# Reshaping a nanobody against McbG

The target was protein McbG from Escherichia coli.

Target sequence: MDIIEKRITKRHLSESELSGVNYYNCIFERIQLDNFNFRDCEFEKCRFVNCSIKNLKLNFFKLIDCEFKDCLLQGVNAADIMFPCTFSLVNCDLRFVDFISLRLQKSIFLSCRFRDCLFEETDLRKSDFTGSEFNNTEFRHSDLSHCDFSMTEGLDINPEINRILSIKIPQEAGLKILKRMGVVVGG

Starting nanobody, numbered sequentially along the chain: QLQLVESGGGLVQAGGSMRLSCAASGFTDIVYMGWHRQAPGKQRELVAKILGSFTEYDDSVKGRFTISRDNTKNTVYLQMNSLKVEDTAVYYCAATAYVPLSLETYWGQGTQVTVSS

The predicted pose of the binder on its target:
Amino acid sequence: MDIIEKRITKRHLSESELSGVNYYNCIFERIQLDNFNFRDCEFEKCRFVNCSIKNLKLNFFKLIDCEFKDCLLQGVNAADIMFPCTFSLVNCDLRFVDFISLRLQKSIFLSCRFRDCLFEETDLRKSDFTGSEFNNTEFRHSDLSHCDFSMTEGLDINPEINRILSIKIPQEAGLKILKRMGVVVGG
Amino acid sequence: QLQLVESGGGLVQAGGSMRLSCAASGFTDIVYMGWHRQAPGKQRELVAKILGSFTEYDDSVKGRFTISRDNTKNTVYLQMNSLKVEDTAVYYCAATAYVPLSLETYWGQGTQVTVSS
């Protein structure tokens, strides 16, 4: 079932599960989802605005060229998202979101708040995290090369388990990297 | 339609001060704004940028230059104090804006700052 160029509201989501539905160029505005299941669903060129999305279960789920703006995302295991996976996050709050084994090169994650999140085995090359905040959030075995972490707070990257060629980071994050390498920084 | 208009450049003696301004119009999603400069025969280099309360400065201008932004007028300022001959350059306003799935940087025409000894 294909839904094209529609504004989606809570009334169009009458169940706790959707199956076999493909959205193209749709907008989801002010939707609240908790314990919602998507099965064999595809979202392409969709926008999620001011949504609160918690505890998603995903089976055969695709996200292609989607945007999340001003959203709360909590309790999502993004490892269940099928390849290819492309999306942007702008001014989003994320908590307990795991990005595992994803190809997210050139992603835009602007002014987001990552709390208790994990990026593991994730290809993030050339991604932009400008203005984002990190709290209890780890990068493990990931490629962060050429990422822009300008104007971020709370960034703590272990250079021994991540690739960090040419990353742009604030001075505080740079000092944390040196500390992890055993360097004592004066001043 | 998307425009960055610089003003405030000119000639100043070393040790003097100057204030640049840049008004942005036609933008809907500016992420941050800043100033770059290009001296003759050199590459354009970052001077300062601002996002909300966050500021970044090139080491060569720290303590002498201050960037600020008036959000009501979508205007960015660069207060340049204790100017040196080495600060002589064309100064460009830059705005980096979010477009769906991307960031794009837009440039003003530039304003000449000349610091004489």

Nothing was measured in a laboratory: every structure and every effect was predicted by computer.

## Design 1

Carrying Y32R+Y98R+L101H, the binder was predicted to bind far more weakly than the starting nanobody, the initial reference. In CDR1, Y32 had rested on target T130. In CDR3, Y98 had packed against target E67, V90 and I108 and hydrogen-bonded to S88, while L101 met target D65, F87 and S88. The variant could not be placed reliably, perhaps because more polar side chains suited this partly hydrophobic surface poorly.

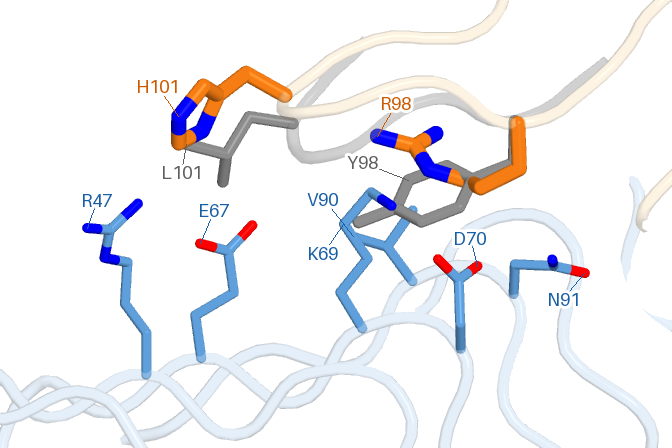
Y98R+L101H near target E67 and V90, with the old binder overlaid on the new pose, old side chains gray, new ones orange and target residues blue. The close-ups each come from a single predicted structure, whose polar contacts are dashed; the description keeps to bonds found in a majority of the models.

## Design 2

Against the reference, K49R+F54N+S102Y was predicted to make a poorer binder. The CDR2 residues K49 and F54 had both leaned on target M151, with F54 also reaching E153, while S102 in CDR3 grazed target I108. Asparagine may have covered the methionine less well than a ring, but the new pose was uncertain.

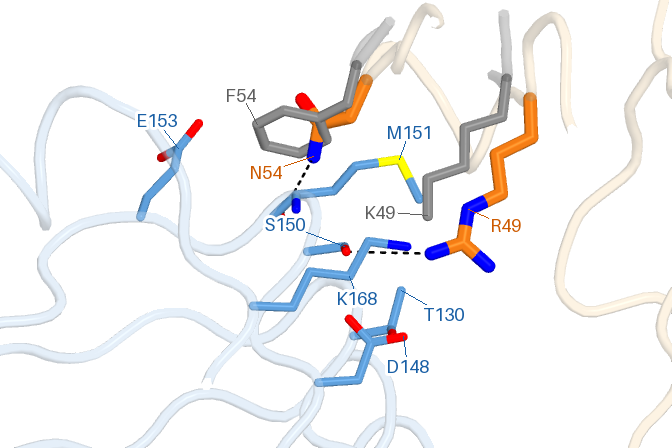
K49R+F54N beside target D148, M151 and E153.

## Design 3

For E56T+Y98K+L101W, the computed binding verdict was strongly unfavorable. E56 in CDR2 had only skimmed target S150 and M151, whereas Y98 and L101 lay against the target's strands. No dependable pose emerged. Losing the tyrosine ring and forcing in a bulky tryptophan were both plausible causes.

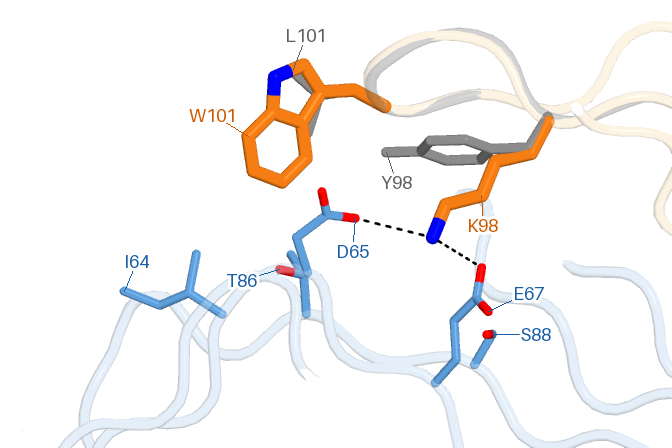
Y98K+L101W near target D65, E67 and S88, with the old binder overlaid on the new pose.

## Design 4

The expected effect of D29E+Y32H+Y98W on affinity was highly detrimental. D29 in CDR1 had formed a salt bridge with target K69, and both tyrosines had supplied packing. Although the substitutions preserved charge or aromaticity, the binding arrangement became uncertain, suggesting that exact shape or the Y98 hydroxyl mattered.

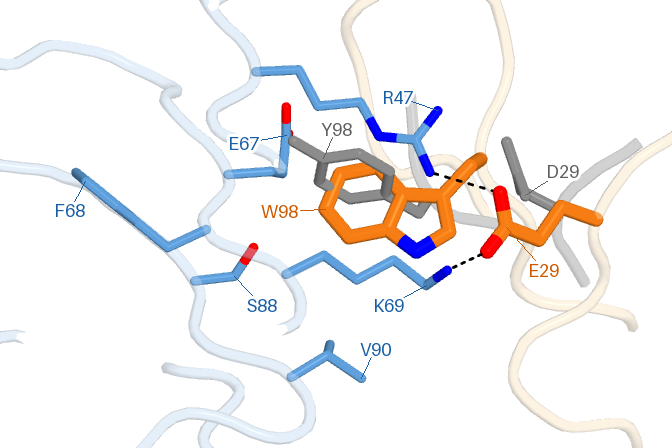
Y98W+D29E near target K69, S88 and V90, with the old binder overlaid on the new pose.

## Design 5

When D29G+G52N+S102T was introduced, the prediction was impaired binding. Glycine removed the charge that had paired with target K69. G52 in CDR2 had made no lasting contact, and S102 had only brushed target I108. Without a trustworthy pose, the loss could not be traced to any one substitution.

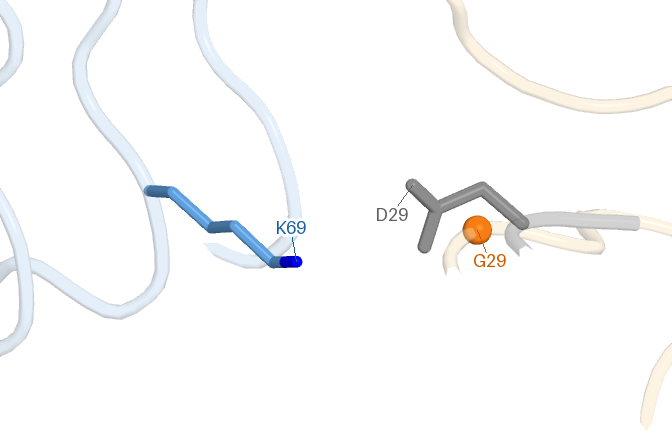
D29G beside target K69.

## Design 6

For I50F+F54K+S102F, the computed call was much weaker binding than the reference. Large rings replaced I50 in CDR2 and S102, which had lightly touched target M151 and I108, respectively. Meanwhile, lysine replaced the ring lying on target M151 and E153. Crowding or lost packing might explain the result, though the new contacts were unresolved.

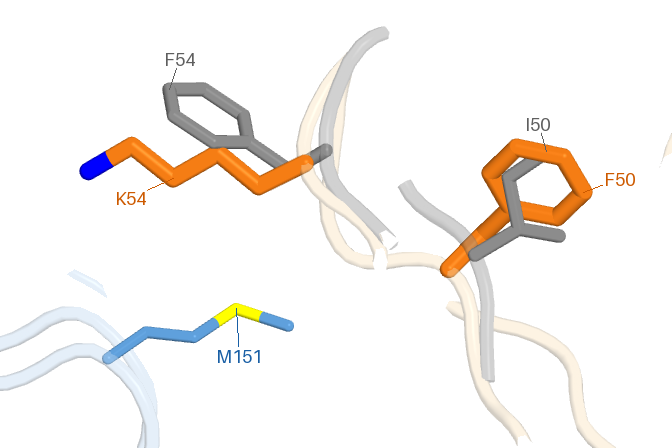
F54K+I50F near target M151, with the old binder overlaid on the new pose.

## Design 7

Carrying D29W+Y32K+Y98K, the binder was greatly impaired in modelled binding. The substitutions removed the partner of target K69 and both tyrosines that had covered target T130, V90 and I108. No clear pose was found. Flexible, charged lysines were probably poor replacements for flat rings.

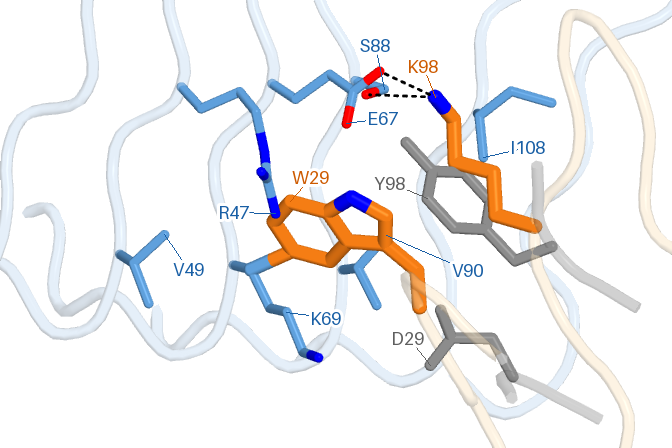
Y98K+D29W among target E67, K69, V90 and I108.

## Design 8

Against the reference, D29G+A97V+P100W was predicted to make a far better binder, and it became the new reference. P100 in CDR3 had made no consistent contact, but W100 packed against target K45, R47 and E67. Such long charged side chains have aliphatic stems on which a ring can lie.

Neither G29 nor V97 in CDR3 engaged the target, so the salt bridge to target K69 was dispensable here. Elsewhere, L51 gained packing on target T130, F54 reached target T152, and Y98 added a hydrogen bond to target E67. Tryptophan was the likeliest contributor, although it was not tested alone.

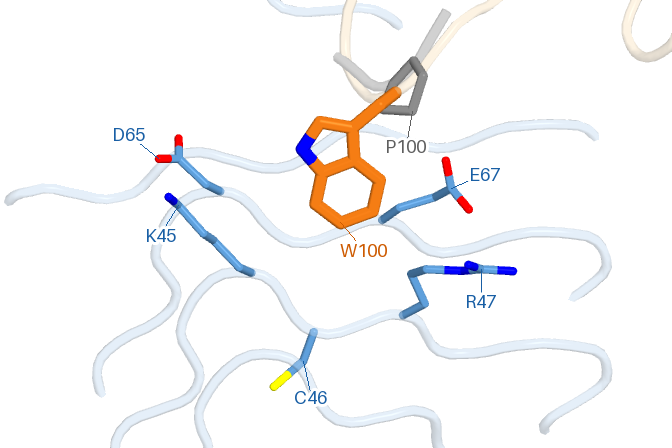
P100W beside target K45, R47 and E67.

## Design 9

For F54L+E56D+T96V, the predicted verdict was slightly favorable, and all three were carried forward. L54 kept the contacts with target M151 and E153 but not T152. D56 skimmed target S150 and M151 as glutamate had, and position 96 in CDR3 still made no stable contact. The benefit may have been indirect: Y32 now reached target M151, and K49 formed a salt bridge with target D148.

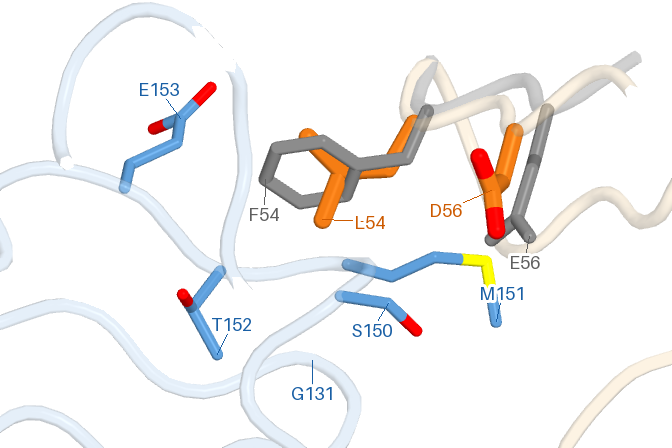
F54L+E56D near target S150, M151 and E153.

## Design 10

The expected effect of G52N+W100F+S102T on affinity was slightly beneficial, making this design the reference. F100 covered target K45, R47 and E67 as tryptophan had, so a single ring appeared sufficient. N52 found no lasting partner, T102 still grazed target I108, and L103 in CDR3 lost its packing on target D128. These contacts did not explain the gain.

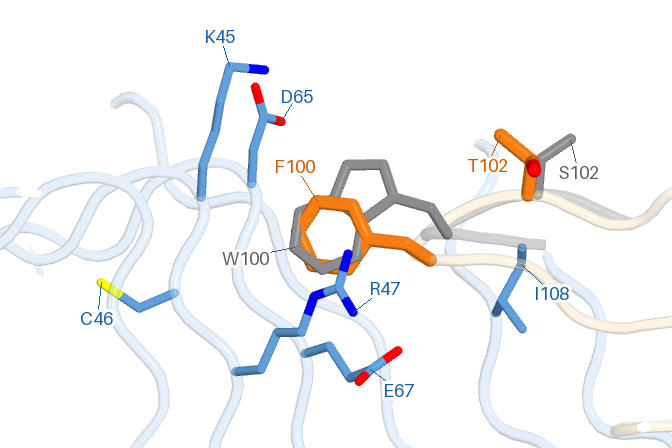
W100F+S102T near target K45, R47, E67 and I108.

## Design 11

When V31W+D56F+F100D was introduced, the prediction was severe impairment. V31 in CDR1 had sat against target L110, and D56 had lain at the edge of target S150 and M151. Both became much larger, while an acid replaced the ring beside target E67. Crowding and charge repulsion were possible, but the pose was too uncertain to tell.

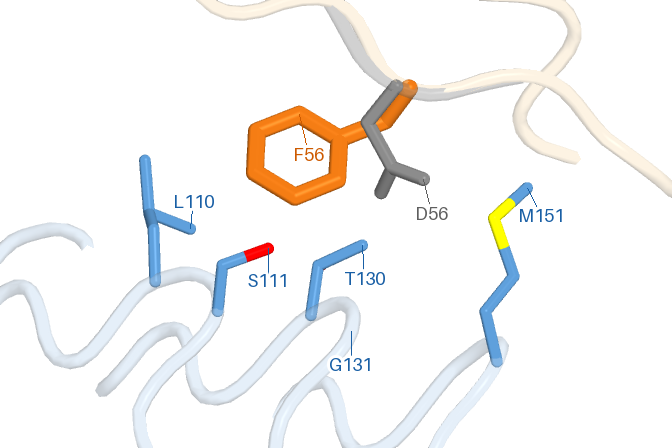
D56F near target L110, T130 and M151, with the old binder overlaid on the new pose.

## Design 12

For L54K+F100S+T102S, the computed call was weaker binding. K54 stayed on target M151 and traded packing on E153 for a salt bridge to E133 and a hydrogen bond to the G131 backbone. S100 hydrogen-bonded to target E67 but lacked the ring's broad packing, and S102 still brushed target I108.

Although D56 and L101 gained packing, Y32 lost target M151, Y98 lost target L110, and K49 lost its bridge to target D148. The added polar bonds apparently did not repay these losses.

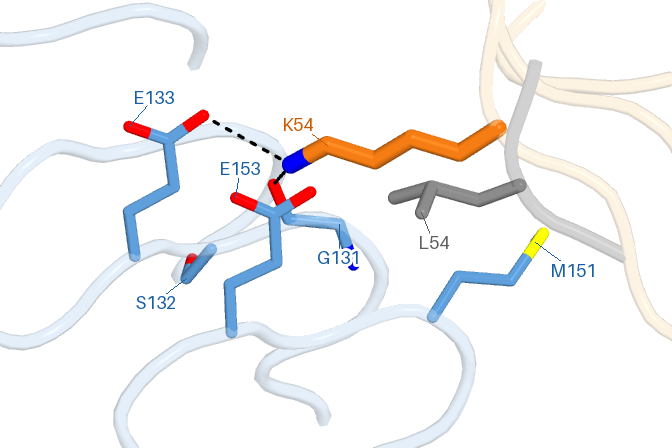
L54K among target G131, E133 and M151.

## Design 13

Carrying N52G+D56E+F100P, the binder fell far below the reference in predicted binding. All three substitutions restored starting residues. P100 merely grazed target E67, and position 52 remained without a partner. E56 formed a salt bridge with target K168, but K49 ended up near that same positive charge and lost its bonds to target D148 and S150. Y32 also left target M151. The missing ring and the disturbed CDR2 contacts probably both contributed.

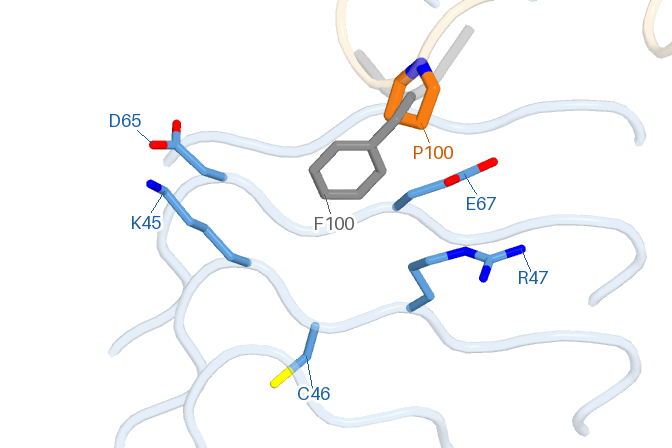
F100P beside target K45, R47 and E67.

## Design 14

Against the reference, V31Y+D56S+F100E was predicted to make a much poorer binder. The residue on target L110 grew, the light contact at position 56 lost its charge, and the ring over target K45, R47 and E67 became an acid. No reliable pose resulted, so nothing suggested that glutamate could exploit the two basic residues there.

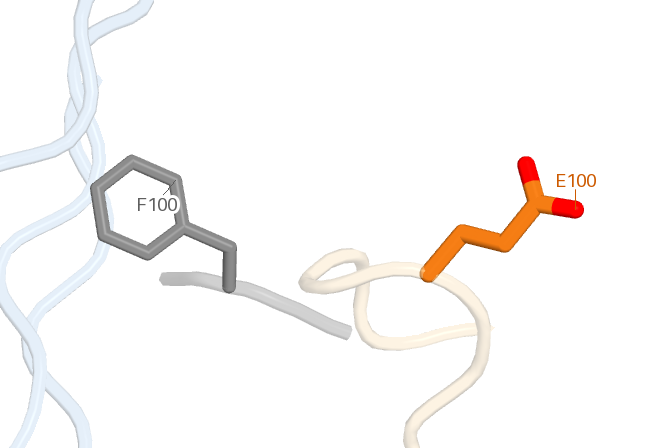
F100E with the old binder overlaid on the new pose and no target residue close enough to draw.

## Design 15

For L54F+F100L+T102S, the modelled verdict was strongly unfavorable. F54 retained packing on target M151 and E153, and S102 still skimmed target I108, but L100 only brushed target R47 and E67. Y32 lost target M151, and K49 lost its bonds to target D148 and S150. Because F54 and S102 had been tolerated in design 8, leucine was the main suspect: position 100 seemed to need an aromatic face as well as hydrophobicity.

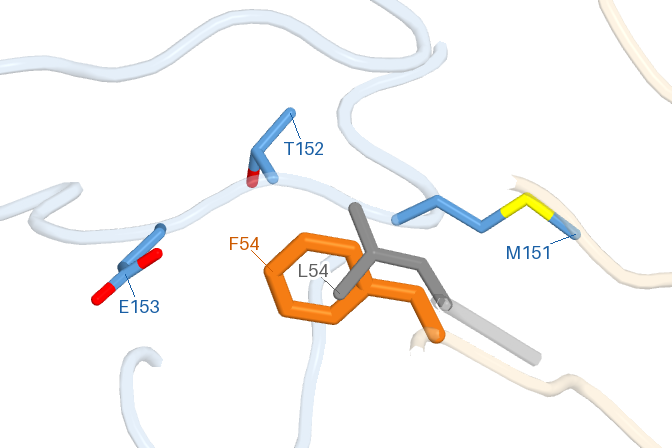
L54F beside target M151, T152 and E153.

## Design 16

The expected effect of Y32E+I50F+L54W on affinity was highly detrimental. All three positions had touched target M151, I50 only faintly, and Y32 had also covered target T130. An acid and two bulky rings may have spoiled the fit around the methionine, though their placement could not be established.

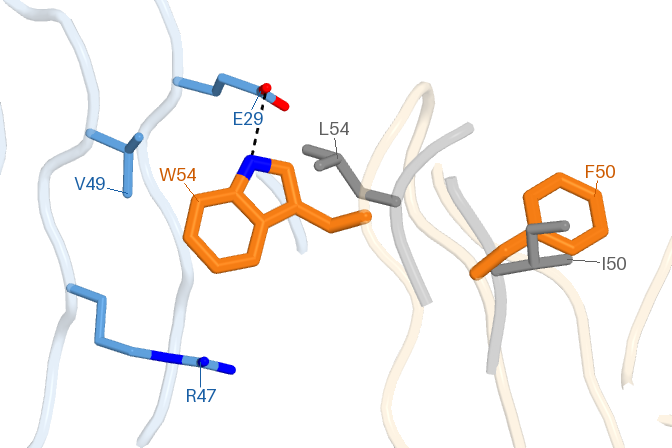
L54W+I50F near target E29, R47 and V49, with the old binder overlaid on the new pose.

## Design 17

When T55L+D56Y+L101F was introduced, the prediction was a large loss of binding. T55 and D56 in CDR2 had made glancing contact with target M151, while L101 had rested on target D65. Every side chain grew, so a lack of room was plausible, but there was no credible pose to confirm it.

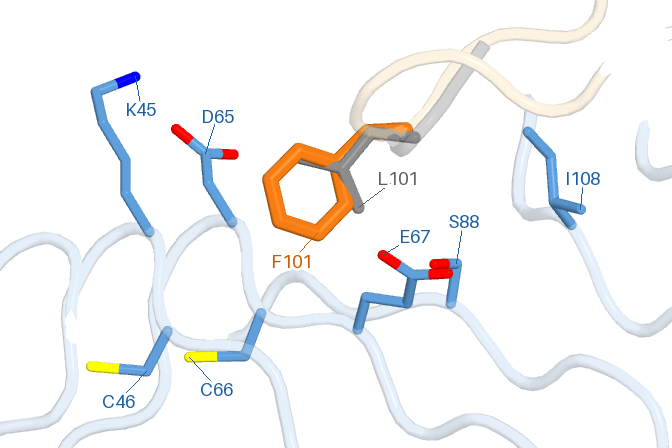
L101F among target D65, E67 and S88.

## Design 18

For I30S+S53G+V99E, the computed call was slightly weaker binding. These positions, one in each CDR, made no persistent target contact before or after. L101 and L103 gained packing, but K49 lost its salt bridge to target D148. Any explanation was therefore indirect, perhaps a change in loop shape.

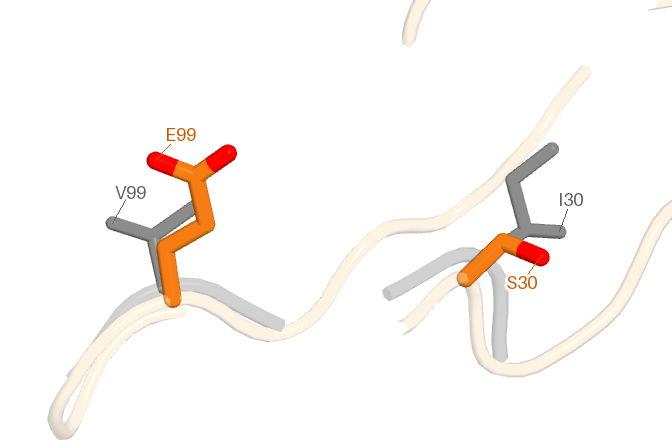
I30S+V99E, with no target residue close enough to draw.

## Design 19

Carrying V97A+T102S+L103T, the binder was predicted to bind less well than the reference. Position 97 still had no stable contact, and S102 still grazed target I108. T103 kept light contact with target I108 and L110 but no longer reached D128. L101 gained packing on target C66, while K49 again lost its bridge to target D148. The smaller side chains may have supported CDR3 less well.

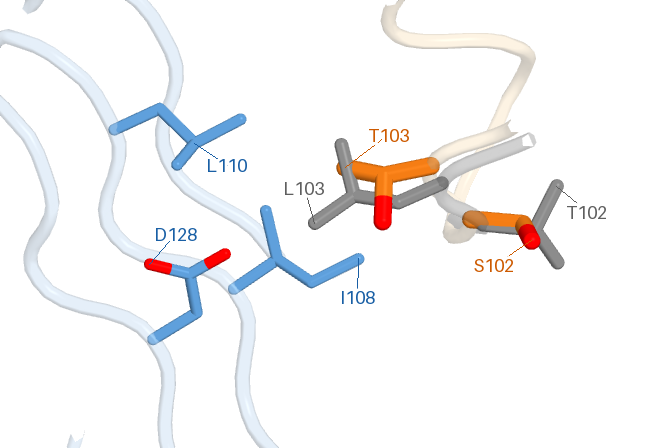
L103T+T102S near target I108, L110 and D128.

## What McbG wants from a binder

Design 10 was the best overall, carrying D29G+G52N+F54L+E56D+T96V+A97V+P100F+S102T. It was predicted to bind far better than the starting nanobody, with moderate confidence in its interface.

Final sequence: QLQLVESGGGLVQAGGSMRLSCAASGFTGIVYMGWHRQAPGKQRELVAKILNSLTDYDDSVKGRFTISRDNTKNTVYLQMNSLKVEDTAVYYCAAVVYVFLTLETYWGQGTQVTVSS

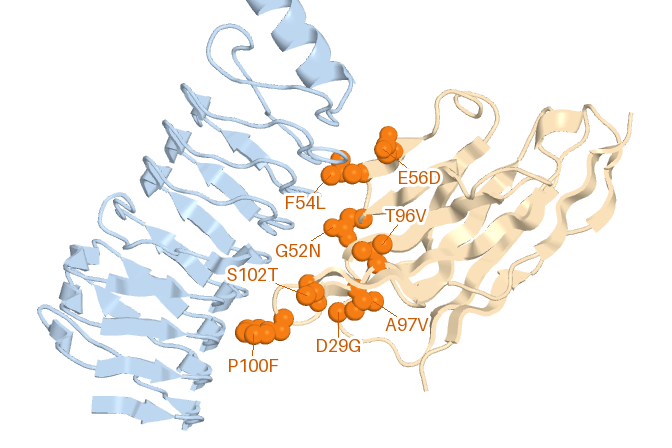
The final complex, with the target pale blue, the binder pale orange and side chains differing from the start as orange spheres.

The predictions favored two aromatic anchors in CDR3. One was phenylalanine or tryptophan at position 100, lying across target K45, R47 and E67. The other was Y98, packing on target V90, I108 and L110 while hydrogen-bonding to E67 and S88. Aliphatic V31 and L101 added contacts with target L110 and D65, respectively.

They also favored surrounding target M151 with the ring of Y32, the leucines at 51 and 54, and the stem of K49, whose tip bonded to target D148 and S150.

Since substitutions always came in groups, the warnings remained inferences. The predictions argued against replacing Y32 or Y98, putting a nonaromatic residue at 100, or adding bulky rings at binder positions 31, 50, 56, 101 and 102.